Interviewer: The target is a carrier domain-containing protein from Actinomycetes, possibly just one domain of it: MSDQPTTAPVTAESIEQALLSFLEERTKTAVPPTQDLFASGLVSSMFAMELVVHLEQHYEVAIVGADLKLDNFRTVRQMTELVLRLRDASAAVGGA

The starting binder is a nanobody, numbered sequentially along its chain: EVQLVESGGGLVQAGGSLRLSCVASGITITNDIMAWYRQPPGNERDWVATILRSKTLYADSVKGRFTVSRDNAKNTLYLQMNSLEPEDTATYYCWDDGRKIWGQGTLVTVSS

The predicted pose of the binder on its target:
Amino acid sequence: MSDQPTTAPVTAESIEQALLSFLEERTKTAVPPTQDLFASGLVSSMFAMELVVHLEQHYEVAIVGADLKLDNFRTVRQMTELVLRLRDASAAVGGA
Amino acid sequence: EVQLVESGGGLVQAGGSLRLSCVASGITITNDIMAWYRQPPGNERDWVATILRSKTLYADSVKGRFTVSRDNAKNTLYLQMNSLEPEDTATYYCWDDGRKIWGQGTLVTVSS
């Protein structure tokens, strides 16, 4: 079976799953998509900056200015929404 | 010998400003994730701000008032603190995440 590609289509579900897997690998803890990563102590502010770099590189987006704020990284759900918004804006401008 | 040394703390009135410095020796901090933390008297150490190259993140309680920056030529991390409030009273520490080391801390006291 090869209907699960190595690079899955970029959807809310695929972003969320990739982030949950990434966090589980780094923290050794299963993380619900709505759990506050900082209040729970699972993720430090240092790790938040590593997440920013990871998202930029993996999804080819720029996280700068007003988007670079802690609220966008408190939960997997919020990071997923950020990536989708940035990709939609990039697709609308570039398209090609 | 590897160490981080904070300075610039002191007594300041509410509404005032201070600039803290964190000078690194024995390491180059240019490409490290660096952060400021603070420990209010009798409380746990709280995260304040993080910097990696030109990217910065701030705790909600200091956003808009504090600015973290880096001078690579001086191997120094800064924290510019404006519009200080008594709640900002704490010992401020710098942290190098790449090396997992703390500075000694510098005390900031904000009087009402």
């Amino acid at each position: 079976m090869s209907d699960q590609p190595t690079t899955a289509p970029v959807t809310a579900e695929s972003i969320e799953q990739a982030l949950l897997s990434f966090l589980e690998e780094r923290t050794k803890t299963a993380v619900p998509p709505t759990q506050d990563l900082f209040a729970s102590g699972l993720v430090s502010s240092m790790f938040a900056m590593e997440l920013v770099v990871h998202l930029e590189q993996h999804y080819e987006v720029a996280i700068v200015g007003a988007d670079l704020k802690l609220d966008n990284f408190r939960t997997v759900r919020q990071m997923t929404e950020l990536v989708l918004r940035l990709r939609d804006a990039s697709a609308a401008v570039g398209g090609a | 010998e590897v160490q981080l040394v904070e300075s610039g703390g002191g007594l300041v009135q509410a509404g005032g400003s201070l600039r803290l410095s964190c000078v690194a020796s024995g390491i180059t901090i240019t490409n490290d994730i660096m952060a400021w933390y603070r420990q209010p008297p009798g409380n746990e150490r709280d995260w304040v701000a993080t910097i990696l190259r030109s990217k910065t993140l701030y705790a909600d309680s200091v956003k808009g008032r504090f600015t973290v920056s880096r001078d690579n030529a001086k191997n120094t991390l800064y924290l510019q603190m404006n519009s200080l409030e008594p709640e900002d009273t704490a010992t401020y520490y710098c942290w190098d995440d790449g090396r997992k080391i703390w500075g000694q801390g510098t005390l900031v006291t904000v009087s009402s």

Designer: The structures and outcomes here all come from computational prediction, and none is measured.

Interviewer: The first step is D32L, in the binder's CDR1. Where does it land relative to the starting design?

Designer: Below it, in the prediction. D32 has no steady contact with the target, yet the leucine variant cannot be placed with confidence. The contacts don't explain the loss, and the starting design remains the current lead.

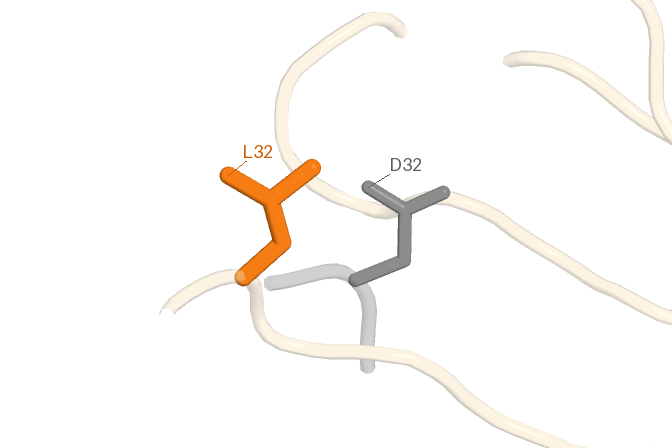
D32L has no target residue near enough to draw; close-ups show the old side chain in gray, the new in orange and target residues in blue. Here and below, any dashes link polar atoms that lie close in one sampled model; the text follows the consensus of the predictions, so the two can differ.

Interviewer: True or false: K55R, in CDR2, would outperform the current lead.

Designer: False, it is predicted to underperform badly. K55 lies against the target's M49, V52 and L68, forms a salt bridge with E56 and hydrogen-bonds to the backbone of I63. Arginine keeps the charge but yields no reliable pose. Its broader, flat tip may not fit where lysine's compact one does.

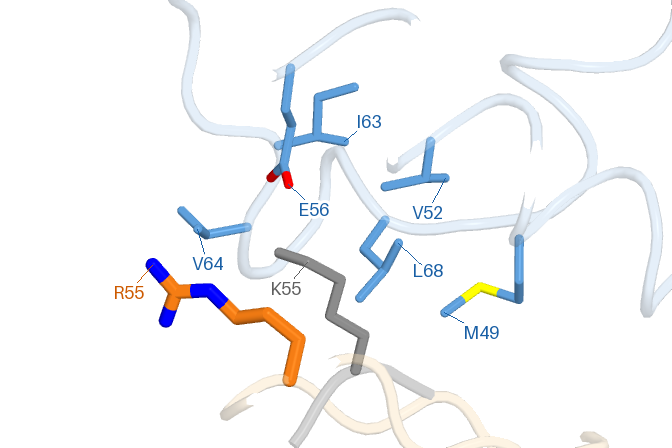
K55R with target residues M49, V52, E56, I63, V64 and L68.

Interviewer: Does pairing I33F in CDR1 with T56S in CDR2 make a weaker binder?

Designer: Yes, far weaker by prediction. I33 rests on the target's M46 and M49, while T56 only grazes M49 and L68. The variant has no dependable placement. A rigid ring might crowd the methionines, but I can't separate that from the serine's effect.

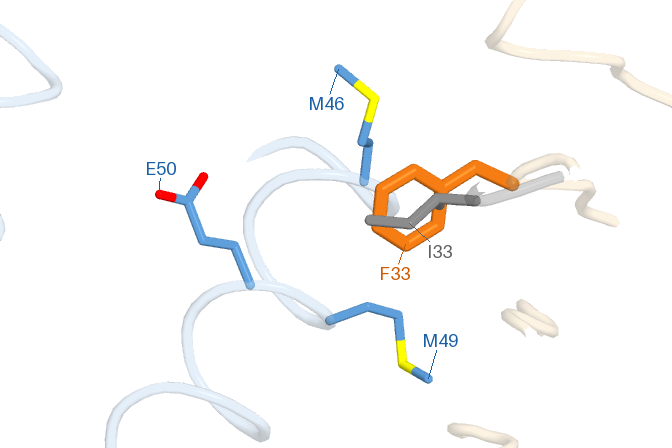
I33F with target residues M46, M49 and E50.

Interviewer: Where does A35V, in CDR1, land?

Designer: Far below the current lead, as modelled. A35 meets the target's M46 with just a methyl group, and with valine the binding arrangement becomes uncertain. I infer that there is little spare room here for a larger side chain.

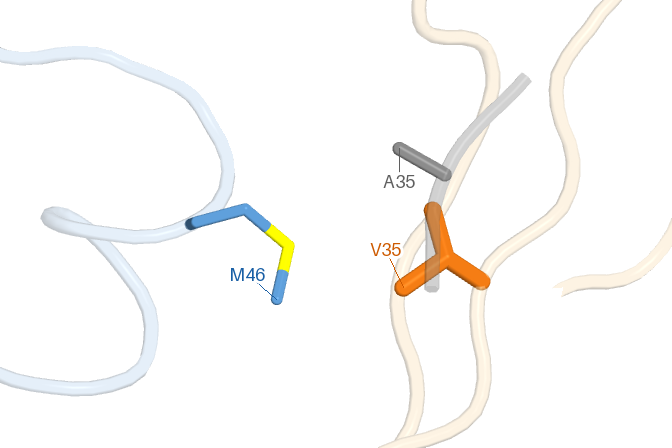
A35V with target residue M46.

Interviewer: True or false: I33L with A35R would beat the current lead.

Designer: False, the pair is expected to do much worse. Both original residues touch the target's M46, I33 also reaches M49, and no convincing complex emerges without them. A long, charged arginine seems ill suited to a spot that rejects even valine, though the leucine could contribute too.

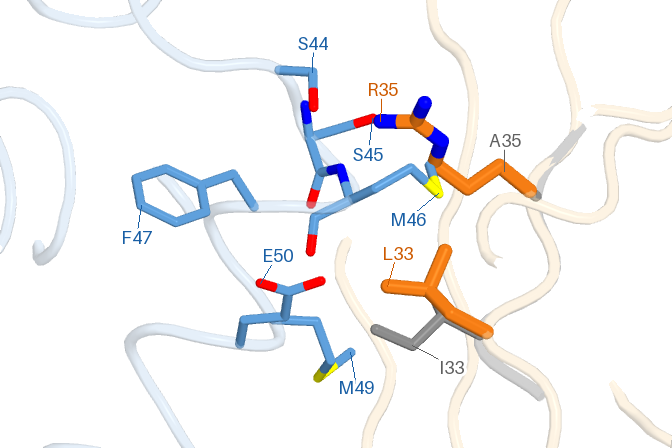
I33L and A35R, overlaid on the earlier pose, with target residues including M46, M49 and E50.

Interviewer: Do T50Q in CDR2 and D97L in CDR3 together weaken binding?

Designer: Yes, predicted binding is much weaker. The binder's T50 touches the target's M46 and M49. D97 touches M46 and sits near the target's E50, another negative charge. Removing that repulsion sounds helpful, but the variant has no trustworthy pose, and either change could be responsible.

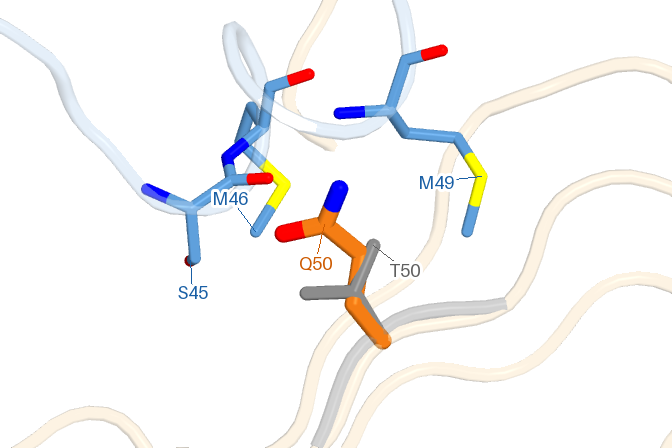
T50Q, overlaid on the earlier pose, with target residues S45, M46 and M49.

Interviewer: Where does L52I with L57Y, both in CDR2, land?

Designer: Far below the current lead in the prediction. L52 leans on the target's M49, and L57 nestles among A48, M49, L68 and K69. One change moves a branch point and the other adds a ring, so either might spoil the fit around M49. Where they would sit is unresolved.

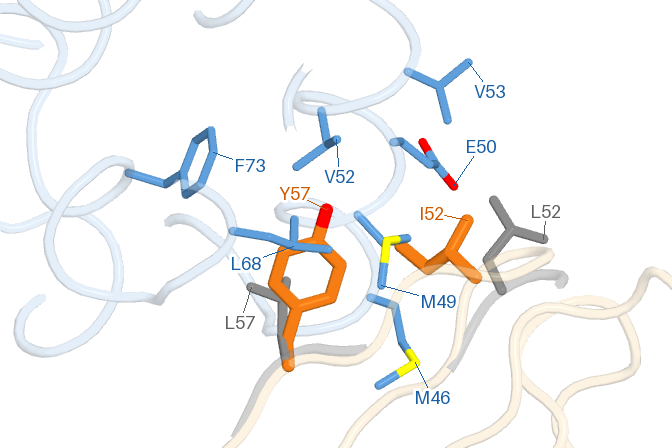
L57Y and L52I, overlaid on the earlier pose, with target residues including M49, V52, V53, L68 and F73.

Interviewer: True or false: L57F alone would outperform the current lead.

Designer: False, it is computed to fall far short. Phenylalanine is hydrophobic like leucine, yet it finds no clear placement on the target. The site around the target's A48, M49, L68 and K69 appears to select for shape as well as greasiness.

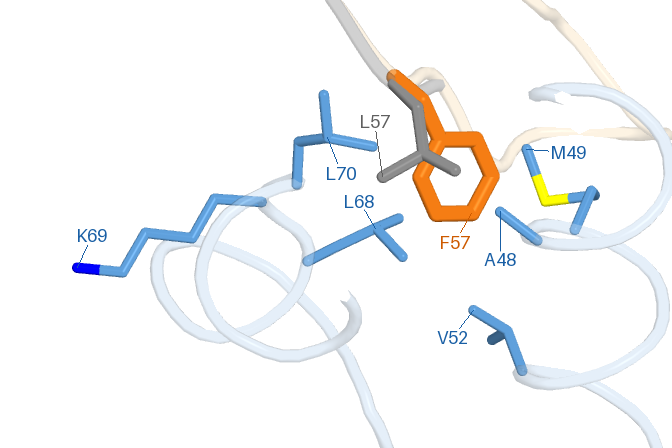
L57F, overlaid on the earlier pose, with target residues A48, M49, V52, L68, K69 and L70.

Interviewer: Does L57P make it a weaker binder?

Designer: Yes, it is predicted to be weaker, and its pose is uncertain. Proline lacks leucine's reach toward the target's A48 and L68, and it also constrains the backbone. Either could account for the drop, so leucine stays.

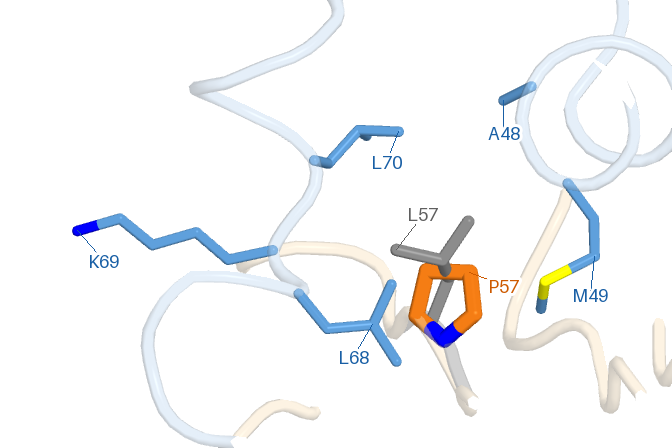
L57P, overlaid on the earlier pose, with target residues A48, M49, L68, K69 and L70.

Interviewer: Where does D97M land?

Designer: Far below the current lead, computationally. Methionine removes the like charge near the target's E50 and could in principle suit M46, but no reliable complex results. The contacts don't explain this. Aspartate may help shape CDR3, and an apparent charge conflict is not always worth removing.

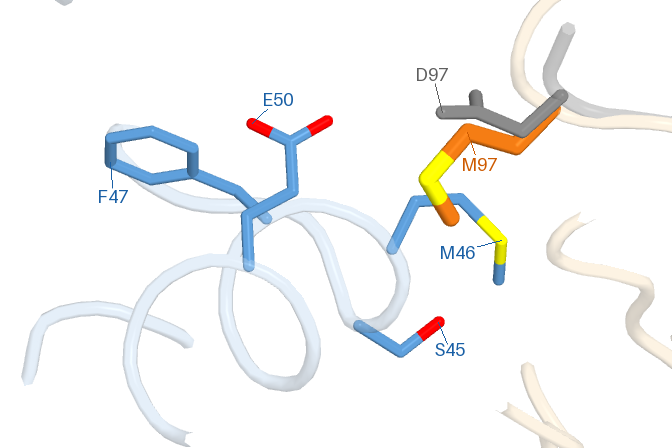
D97M, overlaid on the earlier pose, with target residues S45, M46, F47 and E50.

Interviewer: True or false: T50M with K55E would improve on the current lead.

Designer: False, the prediction is far worse, with no settled pose. Glutamate puts a negative charge where lysine pairs with the target's E56. Methionine adds length where threonine already meets M46 and M49. Repulsion and crowding are both plausible, and this step can't distinguish them.

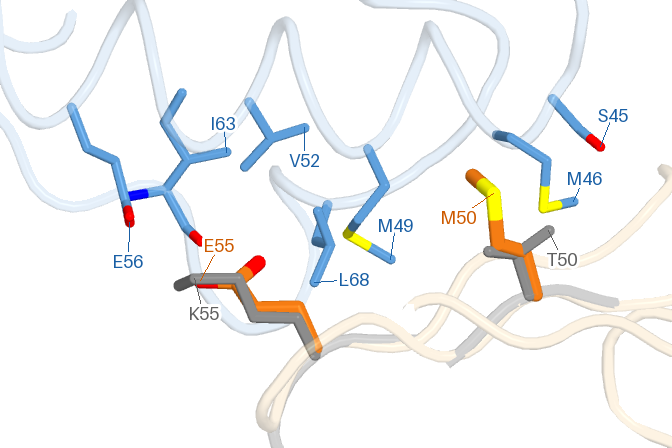
K55E and T50M, overlaid on the earlier pose, with target residues including M46, M49, E56 and I63.

Interviewer: Does I51F with L57T, both in CDR2, weaken the binder?

Designer: Yes, greatly, as modelled. I51 only brushes the target's M49, whereas L57 also engages A48, L68 and K69. The variant can't be positioned reliably. Threonine is probably too short and polar to stand in for leucine, though the new ring at 51 may also matter.

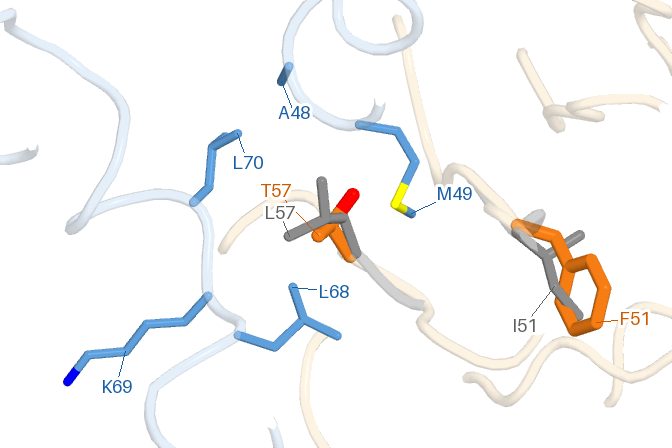
L57T and I51F, overlaid on the earlier pose, with target residues A48, M49, L68, K69 and L70.

Interviewer: Where does G98A, in CDR3, land?

Designer: Above the current lead in the prediction, so it is carried forward. Neither glycine nor alanine makes steady contact with the target, so contacts don't account for the gain. Alanine allows fewer backbone conformations, which might steady the loop that presents W95 and D97 to the target's M46.

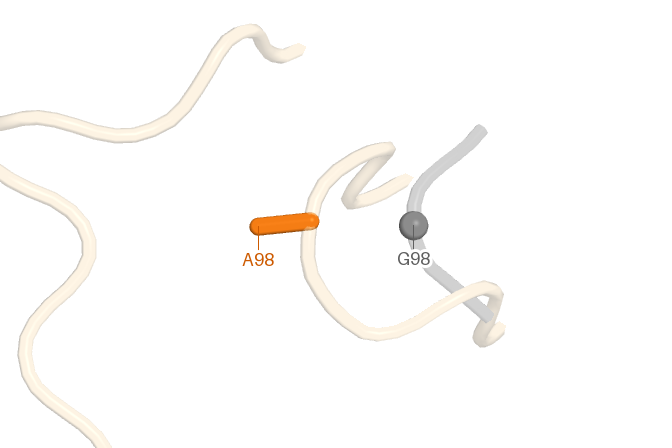
G98A, with no target residue near enough to draw.

Interviewer: True or false: adding L52I alone would outperform this new lead.

Designer: False, it is expected to do far worse. Leucine touches the target's M49, and its isomer gives no credible pose. Isoleucine branches right beside the backbone, which may disturb the loop or the approach to M49, even though the size is the same.

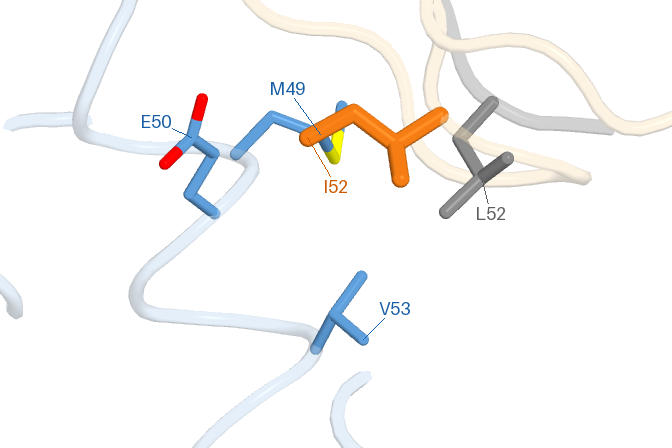
L52I, overlaid on the earlier pose, with target residues M49, E50 and V53.

Interviewer: Does K55F make a weaker binder?

Designer: Yes, a much weaker one by prediction, and its placement is unclear. A ring could offer hydrophobic surface to the target's M49, V52 and L68. Its side chain cannot supply the salt bridge to E56 or a hydrogen bond to I63, which probably matters.

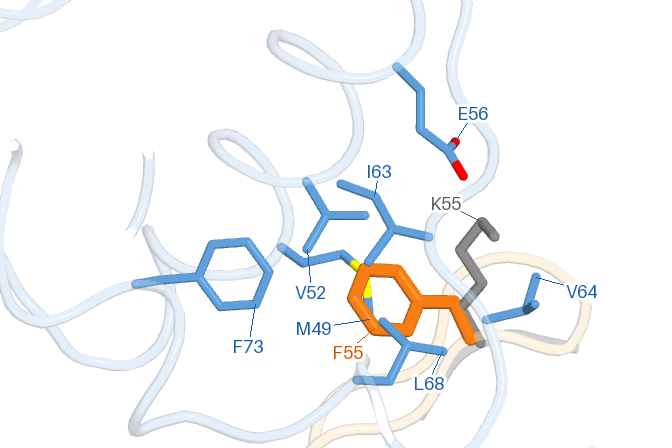
K55F, overlaid on the earlier pose, with target residues including M49, V52, E56, I63 and L68.

Interviewer: Where does K55R land now that A98 is present?

Designer: Again far below the current lead, with no dependable predicted pose. Alanine in CDR3 doesn't rescue it. This supports the inference that reaching the target's E56 and I63 depends on lysine's geometry as well as its charge.

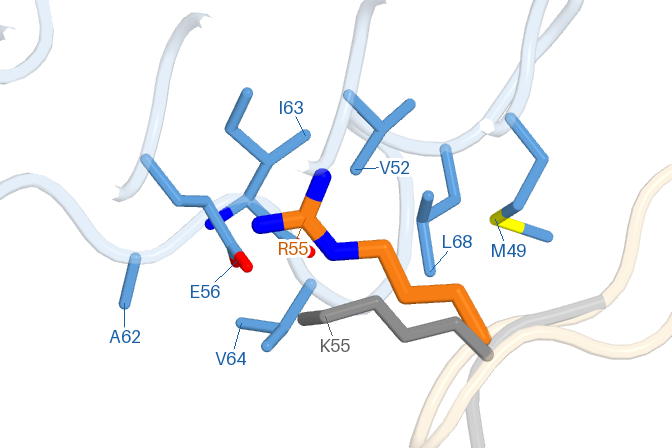
K55R, overlaid on the earlier pose, with target residues including M49, V52, E56, I63 and L68.

Interviewer: True or false: L52Y with T56V would outperform the current lead.

Designer: True, it is predicted to outperform it, and both changes are kept. Y52 retains leucine's contact with the target's M49 and extends to V53. V56, like threonine, only skims M49 and L68. Tyrosine branches farther from the backbone than isoleucine does, and its wider coverage of the helix is a plausible reason for the gain. Neither change is tested alone, though, so the credit belongs to the pair.

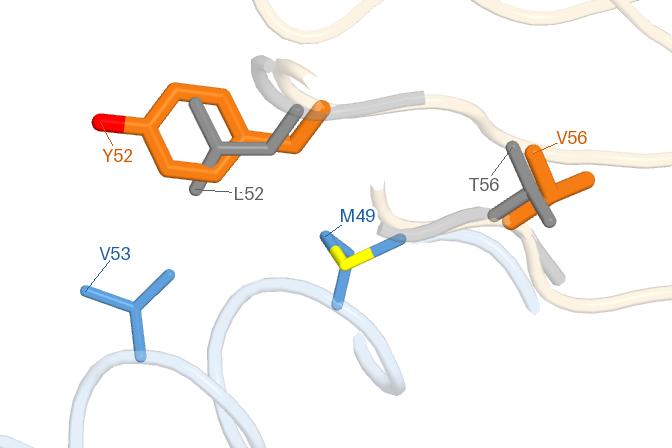
L52Y and T56V with target residues M49 and V53.

Interviewer: Does K55L weaken this new lead?

Designer: Yes, modelled binding is far weaker. L55 still touches the target's M49 and L68, but loses V52, the E56 salt bridge and the I63 hydrogen bond. The binder also shifts. Its I33 gains the target's E50 and V53, and its Y52 gains V52, while W47 loses the target's L70 and L57 loses A48 and L68. Lysine seems to hold the wider interface in position.

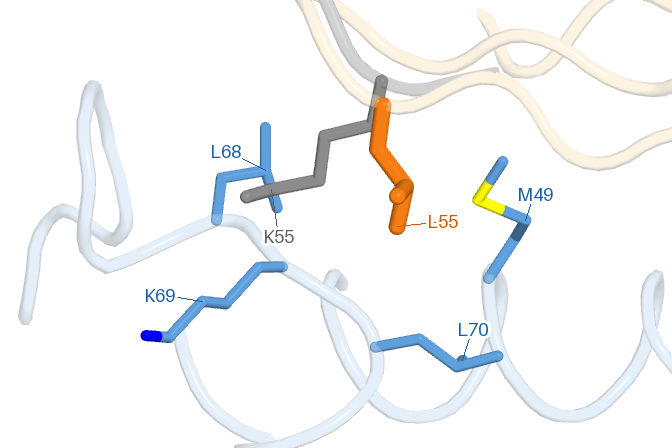
K55L, with the old binder overlaid on the new pose, and target residues M49, L68, K69 and L70.

Interviewer: Where does L57S land?

Designer: Far below the current lead in the prediction, and no firm pose emerges. Small, polar serine would probably leave the space by the target's A48, M49, L68 and K69 unfilled. Larger and smaller replacements both fare poorly, suggesting a close match to leucine.

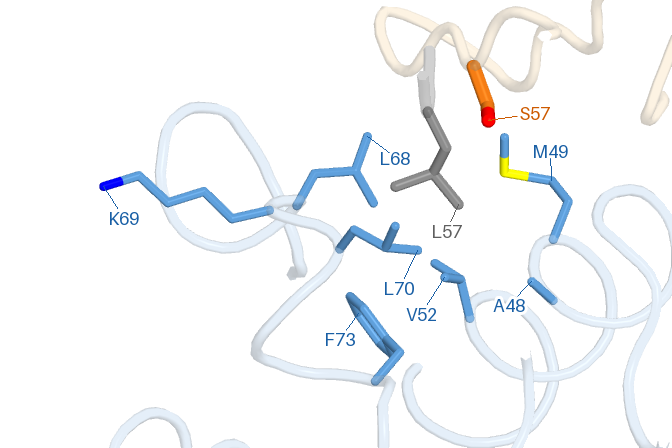
L57S with target residues including A48, M49, L68, K69 and L70.

Interviewer: Which design is best overall?

Designer: The one carrying G98A, L52Y and T56V. It is predicted to be far better than the start, with moderate confidence in its interface.

Its sequence is: EVQLVESGGGLVQAGGSLRLSCVASGITITNDIMAWYRQPPGNERDWVATIYRSKVLYADSVKGRFTVSRDNAKNTLYLQMNSLEPEDTATYYCWDDARKIWGQGTLVTVSS

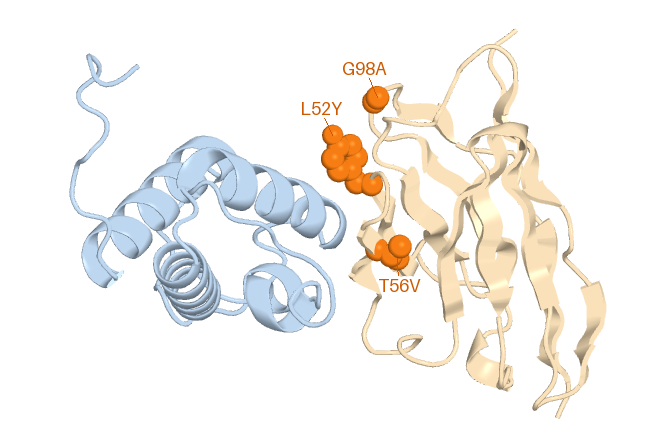
The final complex, with the target in pale blue, the binder in pale orange and side chains that differ from the start as orange spheres.

Interviewer: What does this target want from a binder?

Designer: The predictions favor a close, largely hydrophobic fit around the target's M46 and M49. The binder's I33 and T50 touch both, while A35, W95 and D97 meet M46. Position 35 appears to need a small side chain. Positions 33 and 50 change only in paired steps, so their preferences are less certain.

In CDR2, the predictions favor lysine at 55, with its chain along a hydrophobic surface and its tip reaching the target's E56 and I63 backbone. They favor leucine at 57, and tyrosine at 52 together with valine at 56. In CDR3 they favor alanine at 98. From the framework, W47 contacts the target's S45 and L70, and D60 pairs with R74 despite the nearby D71, though neither binder position is varied.

They argue against extra bulk at 35, isoleucine at 52, and hydrophobic swaps for D32 or D97. Above all, they argue against replacing K55 or L57, even with a chemically similar residue.